# Fitting a minibinder to an archaeal DUF1697 protein

We start with a helical minibinder of 79 residues, which lays its first and third helices against our target, a DUF1697 domain-containing protein from Archaea.

Here is the target: MNEWRAGVAFVRGINMYGNLRITKEEMIAACKQIENECIRILGSVKTDNILFEKRGIHYAAVGSKLEKVLTSHFGRKIFVTVRSAGTLAMLLHALPGR

And here is the starting binder: NNFSDDLMEADEKAIMKLSLKGVRRAKRIVKRNLRIVKRALRDPSISPDLRDRLERKANELEFDLFILELLEEQKEAAQ

Computed backbone of the complex, before any changes:
């Protein structure tokens, strides 16, 4: 299956070190460590909603890979929730930030 | 096997079709469940395995609530 599918990953479940300690750019850079021929990191909404595309792997596998690299990056257990979100990802992009 | 991914995508499409009333009801349910999970997490005696499961569930519920809040704003603006 070579079709790209859009998703969104939510990274928040343990108060990301005061939620004010990482920039959007730092989060994106950390997440990009999982990029390969099957995964593209497109950007984020704030620091805790990561937009991505995947092909040839399950959404859950993207989630696992993100948990591993972010856990390593921050030095503590990071939980990631992944949703298939082509429409939701566009919605998140279209709404003004709060 | 993309069966689980296809089910996830179908669920997301159904959520986008909810009425404003449906979105508000879903928000109330998610908020209630989040309170229950957070209360359980305050117990220091739960096993590490149960704590991890509850933390993961709380993260899922927080994301659901965030999405529902955005969807609510979109549907309110469209009225």
């Amino acid at each position: 299956m070579n079709e790209w599918r859009a998703g969104v990953a939510f990274v928040r479940g343990i108060n990301m070190y005061g939620n004010l300690r990482i920039t959007k750019e730092e989060m994106i850079a950390a997440c990009k460590q999982i990029e390969n021929e099957c995964i593209r990191i497109l950007g984020s909404v704030k620091t805790d909603n990561i937009l991505f595309e995947k092909r040839g792997i399950h959404y859950a596998a993207v989630g696992s890979k993100l948990e591993k690299v972010l856990t390593s990056h921050f030095g503590r257990k990071i939980f990631v929730t992944v949703r298939s979100a082509g429409t939701l990802a566009m919605l998140l992009h279209a709404l003004p930030g709060r | 096997n993309n069966f689980s991914d296809d089910l996830m995508e179908a669920d997301e499409k159904a959520i986008m079709k909810l009425s404003l009333k449906g979105v508000r009801r879903a928000k109330r349910i998610v908020k209630r469940n989040l309170r229950i999970v957070k209360r359980a997490l305050r117990d220091p005696s739960i096993s590490p395995d149960l704590r991890d499961r509850l933390e993961r569930k709380a993260n899922e519920l927080e994301f659901d609530l965030f999405i529902l809040e955005l969807l609510e704003e979109q549907k309110e603006a469209a009225q």

Helix 1 presents a largely acidic face. Its Asp5 forms a salt bridge with target Lys54, its Asp6 and Glu9 pair with target Arg5, and its Met8 and Glu12 lie against target Arg83 and Ser84. Helix 3 crosses the target's strands, setting binder Asn59 and Phe63 against target Phe10 and Thr81, then continues toward a group of target leucines.

All the complexes we look at are models, and all binding outcomes are predicted from them rather than measured. We compare each trial with the best design so far, which we call the baseline.

## Trial 1: N2D and E12D

We begin with N2D and E12D together, and predicted affinity is about the same. Binder position 2, in a loop, only grazes the target either way. In helix 1, Asp12 trades glutamate's packing against target Arg83 and Ser84 for hydrogen bonds with Ser84 and Thr87. Neither mutation is kept.

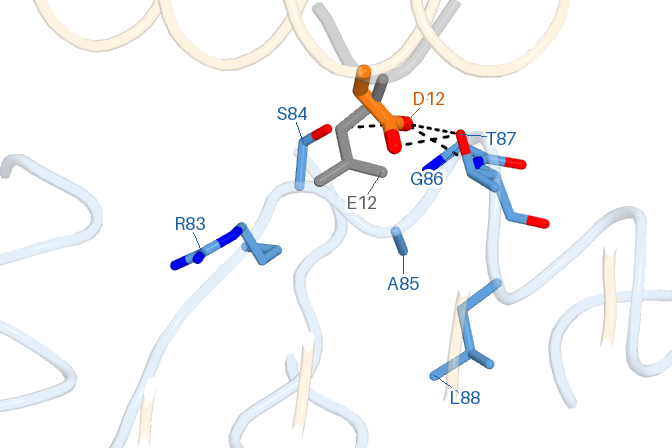
E12D beside target Arg83, Ser84 and Thr87, with the old side chain in gray, the new one in orange and target residues in blue. In every panel, a dashed line is a polar contact in that particular model; only those that persist from model to model count as bonds in the text.

## Trial 2: N59H

With N59H, computed binding goes down sharply. The binder's Asn59, in helix 3, hydrogen-bonds to target Thr81 and to the backbone of target Arg12 and Phe79. The histidine variant cannot be placed reliably, so we can only suspect that a ring is awkward this close to the strands. The baseline stands.

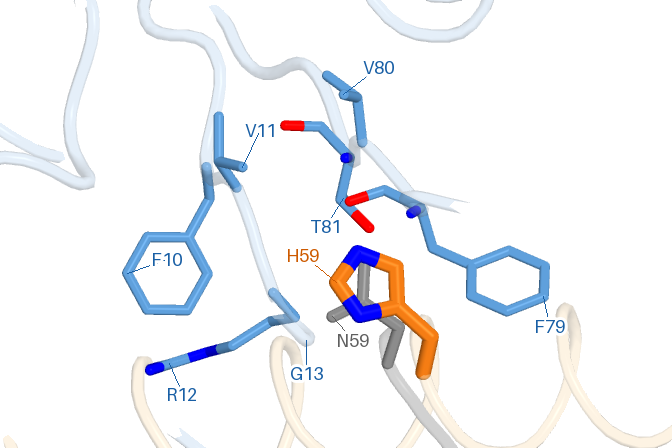
N59H among target Phe10, Arg12, Phe79 and Thr81.

## Trial 3: D5I and F66E

Pairing D5I with F66E brings a large predicted loss, and we keep neither. The model finds no dependable arrangement, so consider the old contacts. Isoleucine cannot replace binder Asp5's salt bridge to target Lys54, and glutamate puts a charge where binder Phe66 meets target Asn49 and Leu92. Either could be costly.

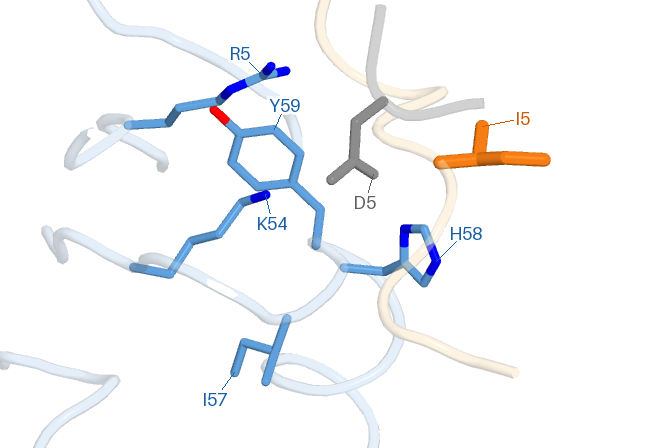
D5I near target Lys54, His58 and Tyr59, with the variant laid onto the earlier design's pose.

## Trial 4: N59L

N59L leaves predicted binding essentially unchanged. Leucine gives up asparagine's hydrogen bonds but nestles against target Phe10, Arg12, Phe79, Val80 and Thr81, while binder Glu60 gains a backbone hydrogen bond with target Arg83. These contacts may make up for the lost ones. We stay with Asn59.

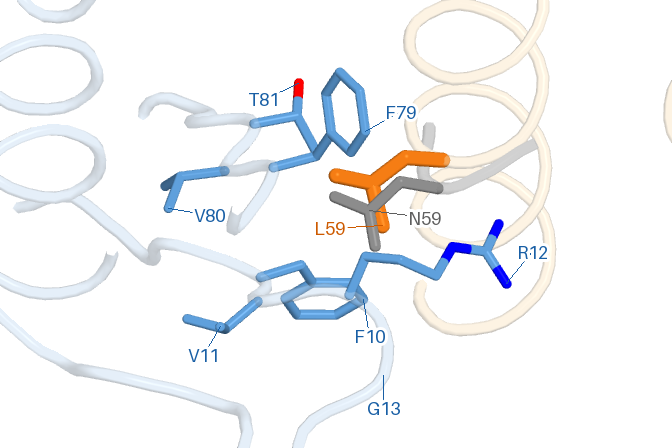
N59L against target Phe10, Arg12 and Phe79 through Thr81.

## Trial 5: E9D and E62R

Next come E9D and E62R, and predicted affinity is far lower. In the baseline, binder Glu9 pairs with target Arg5, and binder Glu62 with target Arg12. Aspartate may fall short of the first arginine, and the new positive charge may repel the second. With the variant's placement uncertain, both ideas remain guesses, and we drop the pair.

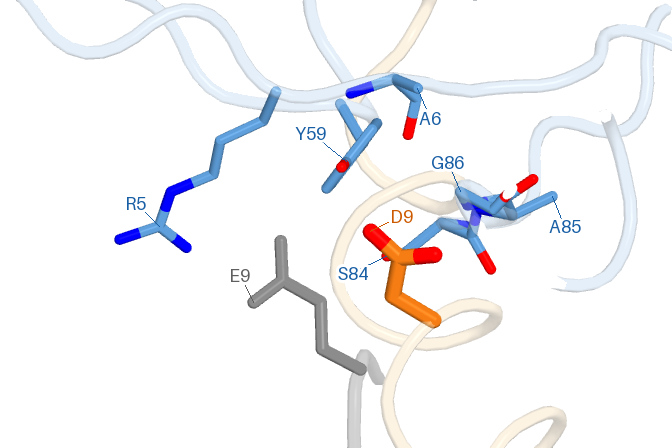
E9D near target Arg5, Tyr59 and Ser84, with the variant laid onto the earlier design's pose.

## Trial 6: F66W

After F66W, computed binding holds about level. The larger ring in helix 3 still meets target Asn49 but no longer Leu92. Elsewhere, target Lys77 gains a salt bridge with binder Asp52 and is no longer close to the like charge of binder Arg56. These changes may offset one another. Phe66 stays.

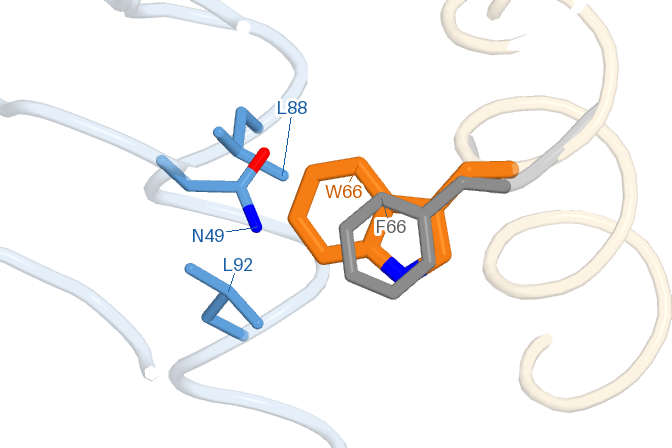
F66W beside target Asn49, Leu88 and Leu92.

## Trial 7: D11Q and R53Q

When we combine D11Q and R53Q, predicted affinity increases. Each replaces a charge with a neutral amide, one in helix 1 and one in helix 3. Neither position has a lasting contact with the target before or after, so the contacts do not explain the gain, and we cannot credit either mutation alone. Both enter the baseline.

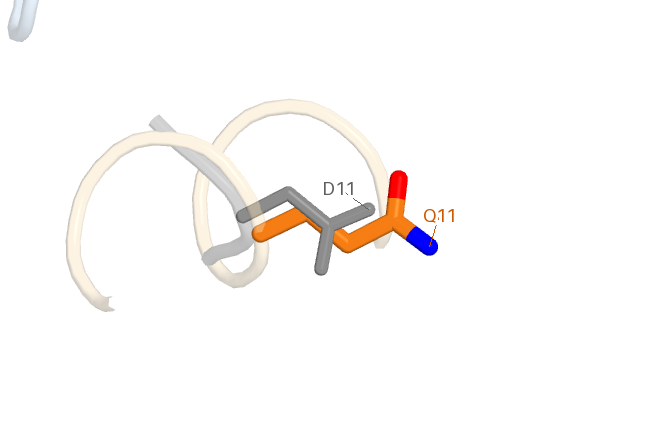
D11Q, with no target residue close enough to be drawn.

## Trial 8: D5I and E55V

D5I, this time with E55V, makes predicted binding much weaker. In the current baseline, binder Glu55 forms a salt bridge with target Arg12, and binder Asp5 with target Lys54. Hydrophobic side chains can supply neither, which is a plausible cause, though the variant has no trustworthy pose and the two effects cannot be separated. We keep both acids.

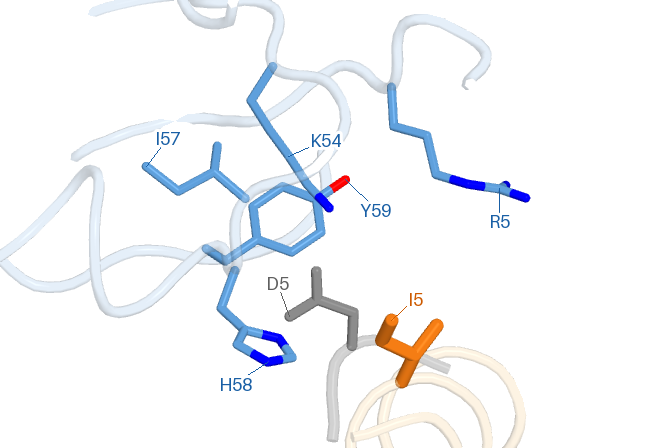
D5I beside target Lys54, His58 and Tyr59.

## Trial 9: N59H

On this baseline, N59H gives a predicted loss, and now we can inspect the contacts. Histidine hydrogen-bonds to target Thr81 and the backbone of target Phe10 and Phe79, but binder Glu55 loses its salt bridge to target Arg12. Perhaps accommodating the ring disturbs its neighbors. Notice that plentiful contacts need not mean a better fit. Asn59 remains.

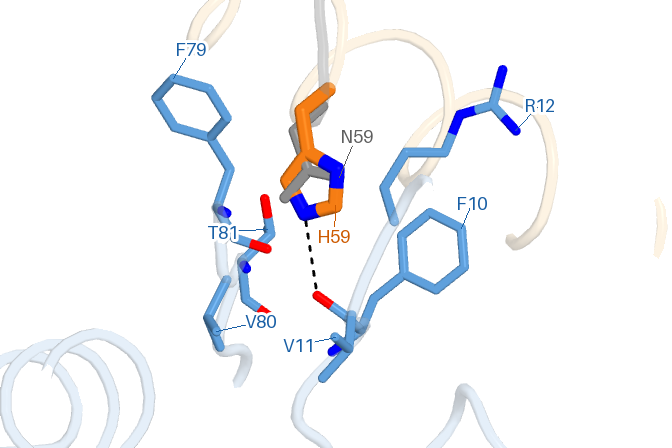
N59H with target Phe10 through Arg12 and Phe79 through Thr81.

## Trial 10: N59F

Predicted affinity decreases with N59F, so the baseline holds. Phenylalanine cannot make asparagine's hydrogen bonds to target Arg12 and Thr81, and the model is unsure where this variant sits. Since leucine also lacks those bonds and is tolerated, the likelier difficulty is a bulky, rigid ring, which histidine shares.

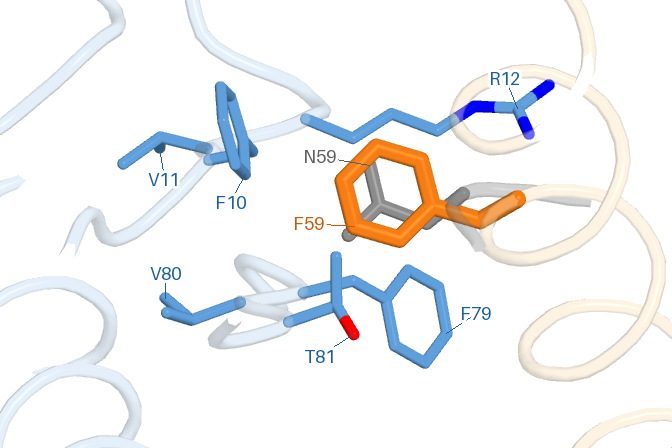
N59F near target Phe10, Arg12, Phe79 and Thr81.

## Trial 11: F63V

Now take F63V: computed binding goes up by a large margin. Binder Phe63 touches target Val8, Phe10, Thr81 and Arg83, whereas valine sits against Phe10, Arg12 and Thr81. Binder Phe66 now reaches target Phe10 and Leu91, and binder Glu12 gains a hydrogen bond to target Thr87.

There are costs. Binder Glu55 and Asn59 lose their polar links to target Arg12, and Asn59 parts from target Phe10. Still, the smaller hydrophobic side chain seems to let the helices settle more favorably, and Val63 joins the baseline.

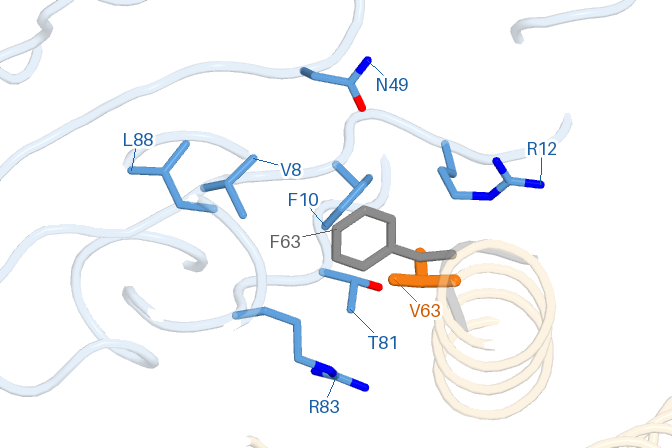
F63V among target Val8, Phe10, Arg12, Thr81 and Arg83.

## Trial 12: M8E and Q11L

Together, M8E and Q11L produce a large predicted loss and are set aside. Binder Met8 rests against target Tyr59 and Arg83, which glutamate only brushes, and binder Glu12 loses a hydrogen bond to target Thr87. Binder position 11 stays out of steady contact. Losing methionine's nonpolar packing is the natural suspect, but this trial does not isolate it.

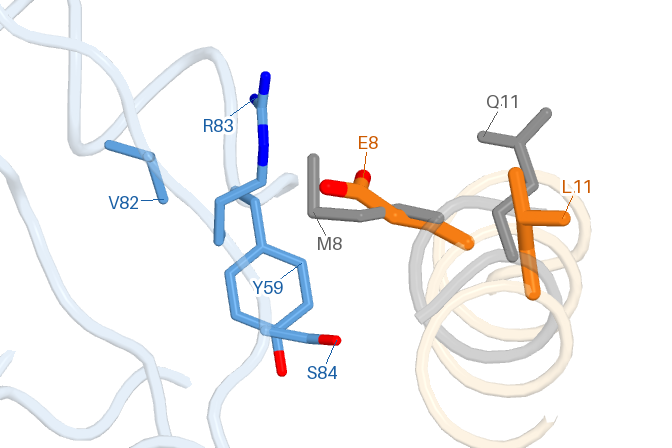
M8E and Q11L with target Tyr59, Val82, Arg83 and Ser84.

## Trial 13: D5S

With D5S alone, predicted binding is far weaker. Serine hydrogen-bonds to target Lys54 and the backbone of target Tyr59, but it cannot form a salt bridge, and binder Asp6 also loses its bridge to target Arg5. We infer that polarity alone is too little for this positively charged patch. Asp5 stays.

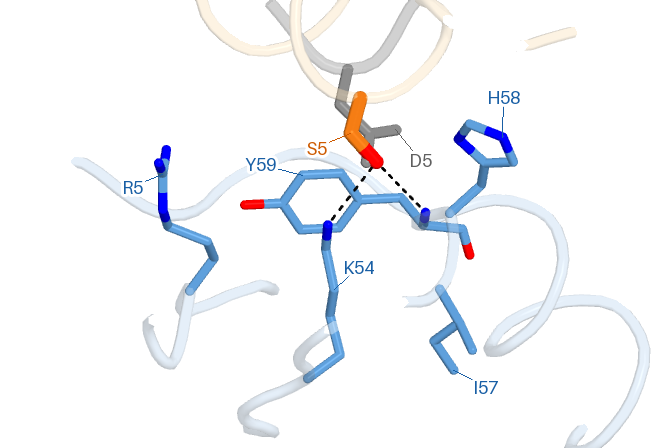
D5S near target Arg5, Lys54, His58 and Tyr59.

## Trial 14: E12G

For E12G, computed binding goes down steeply. By now binder Glu12 hydrogen-bonds to both the side chains and the backbone of target Ser84 and Thr87, around the start of a target helix, where a negative charge is generally welcome. Glycine keeps none of this and may also loosen the binder's own helix. We retain glutamate.

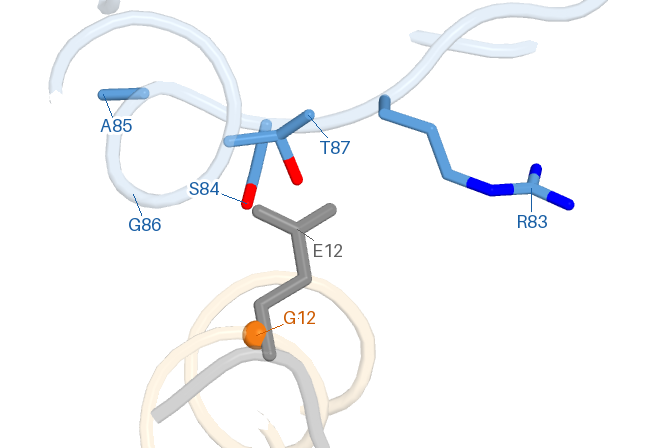
E12G beside target Arg83 through Thr87.

## Trial 15: Q74N

Q74N makes little difference to predicted affinity. Toward the end of helix 3, glutamine touches target His93, while the shorter asparagine touches target Leu91. Some packing appears elsewhere, including binder Leu70 against target Leu95, without a clear benefit. This edge seems to accept either amide, and the baseline keeps Gln74.

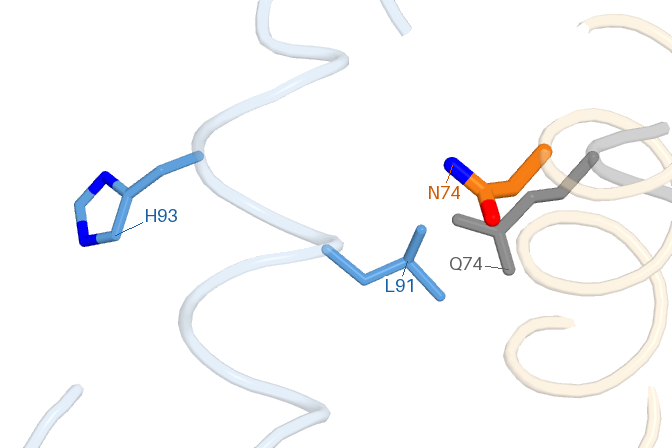
Q74N with target Leu91 and His93.

## Trial 16: E12D

Here is E12D by itself, and predicted binding stays about where it is. Aspartate still hydrogen-bonds to target Ser84 and Thr87, and it reaches the backbone of target Gly86 and Thr87. Set beside the glycine result, this suggests that either acid can serve the site. We continue with Glu12.

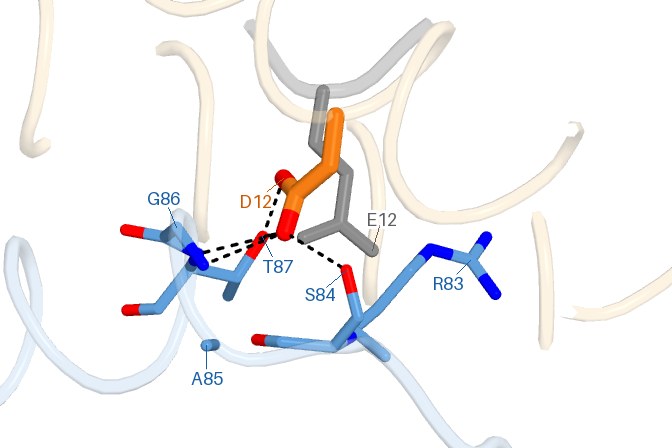
E12D near target Ser84, Gly86 and Thr87.

## Trial 17: D5E and R56Y

Combine D5E with R56Y, and predicted affinity is much lower. Binder Glu5 keeps its charge but loses the bridge to target Lys54. Binder Tyr56 gives up arginine's bridge to target Glu67 and lies against target Phe10, Arg12 and Thr81 as the whole binder shifts. The lost charge pairs may help hold the helices in register, though we cannot apportion the blame. Neither mutation is kept.

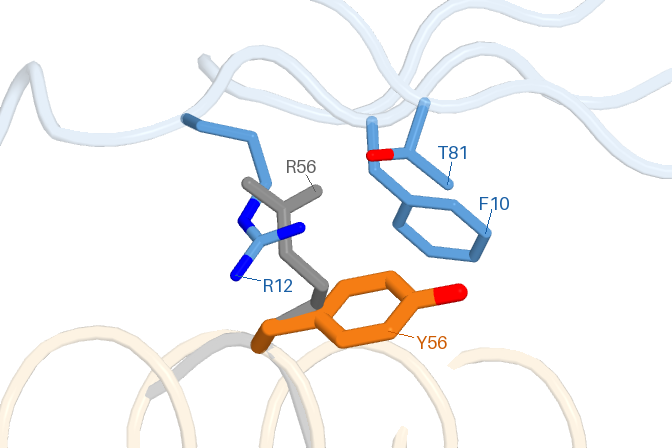
R56Y near target Phe10, Arg12 and Thr81, with the old binder laid onto the new pose.

## Trial 18: D52E

D52E yields a predicted gain. Early in helix 3, aspartate hardly reaches target Phe79, whereas glutamate rests against it. The charge is the same, so the extra methylene probably helps by supplying reach and some nonpolar surface for the ring. We carry Glu52 forward.

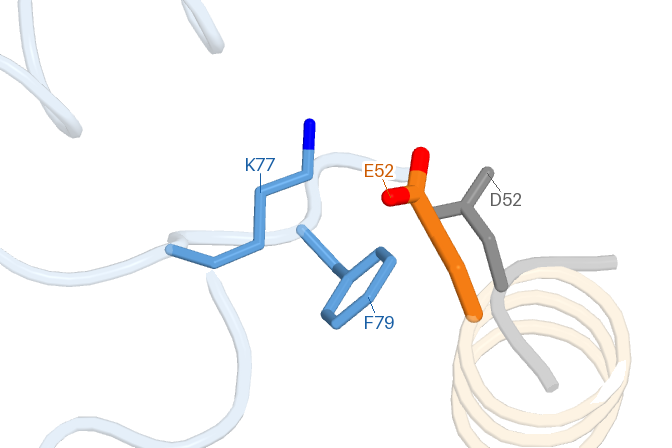
D52E beside target Lys77 and Phe79.

## Trial 19: L71R

With L71R, predicted binding is weaker. Both side chains touch target Met90, but binder Glu12 loses its hydrogen bond to the backbone of target Thr87, and binder Val63 loses contact with target Arg12. A long, charged side chain may suit methionine less well and unsettle the wider fit. Leu71 stays.

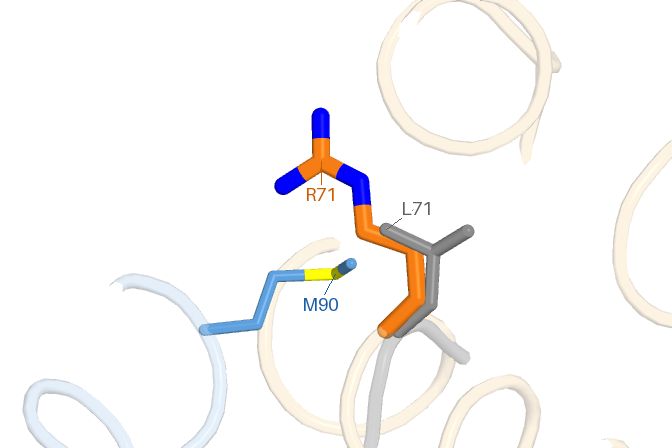
L71R against target Met90.

## What this target wants from a binder

The best design overall carries D11Q, D52E, R53Q and F63V. Its predicted binding is far stronger than the starting design's, and its interface is modeled with confidence.

Here is its sequence: NNFSDDLMEAQEKAIMKLSLKGVRRAKRIVKRNLRIVKRALRDPSISPDLREQLERKANELEVDLFILELLEEQKEAAQ

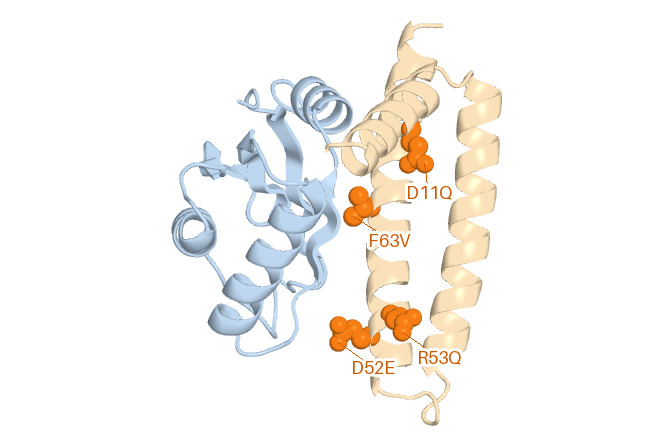
The whole final complex, with the target in pale blue, the binder in pale orange and the side chains that differ from the start as orange spheres.

On helix 1, the predictions favor aspartate at position 5, facing target Lys54, and either acid at position 12, facing target Ser84 and Thr87. The best design also retains Met8 against target Tyr59, and Asp6 and Glu9 against target Arg5, although none of these is tested alone.

On helix 3, they favor glutamate at 52 to reach target Phe79, asparagine or leucine at 59, and above all a compact valine at 63 over target Phe10 and Thr81. Binder Arg56 and Asp64 pair with target Glu67 and Arg83. Farther along, hydrophobic binder residues 66, 67, 70 and 71 cover the patch formed by target Phe10, Met90 and Leu91.

The predictions argue against rings at binder position 59, phenylalanine at 63, arginine at 71, and removing the acid at 5 or 12. What they favor overall is well-placed acids along one helix and closely fitted packing, without excess bulk, along the other.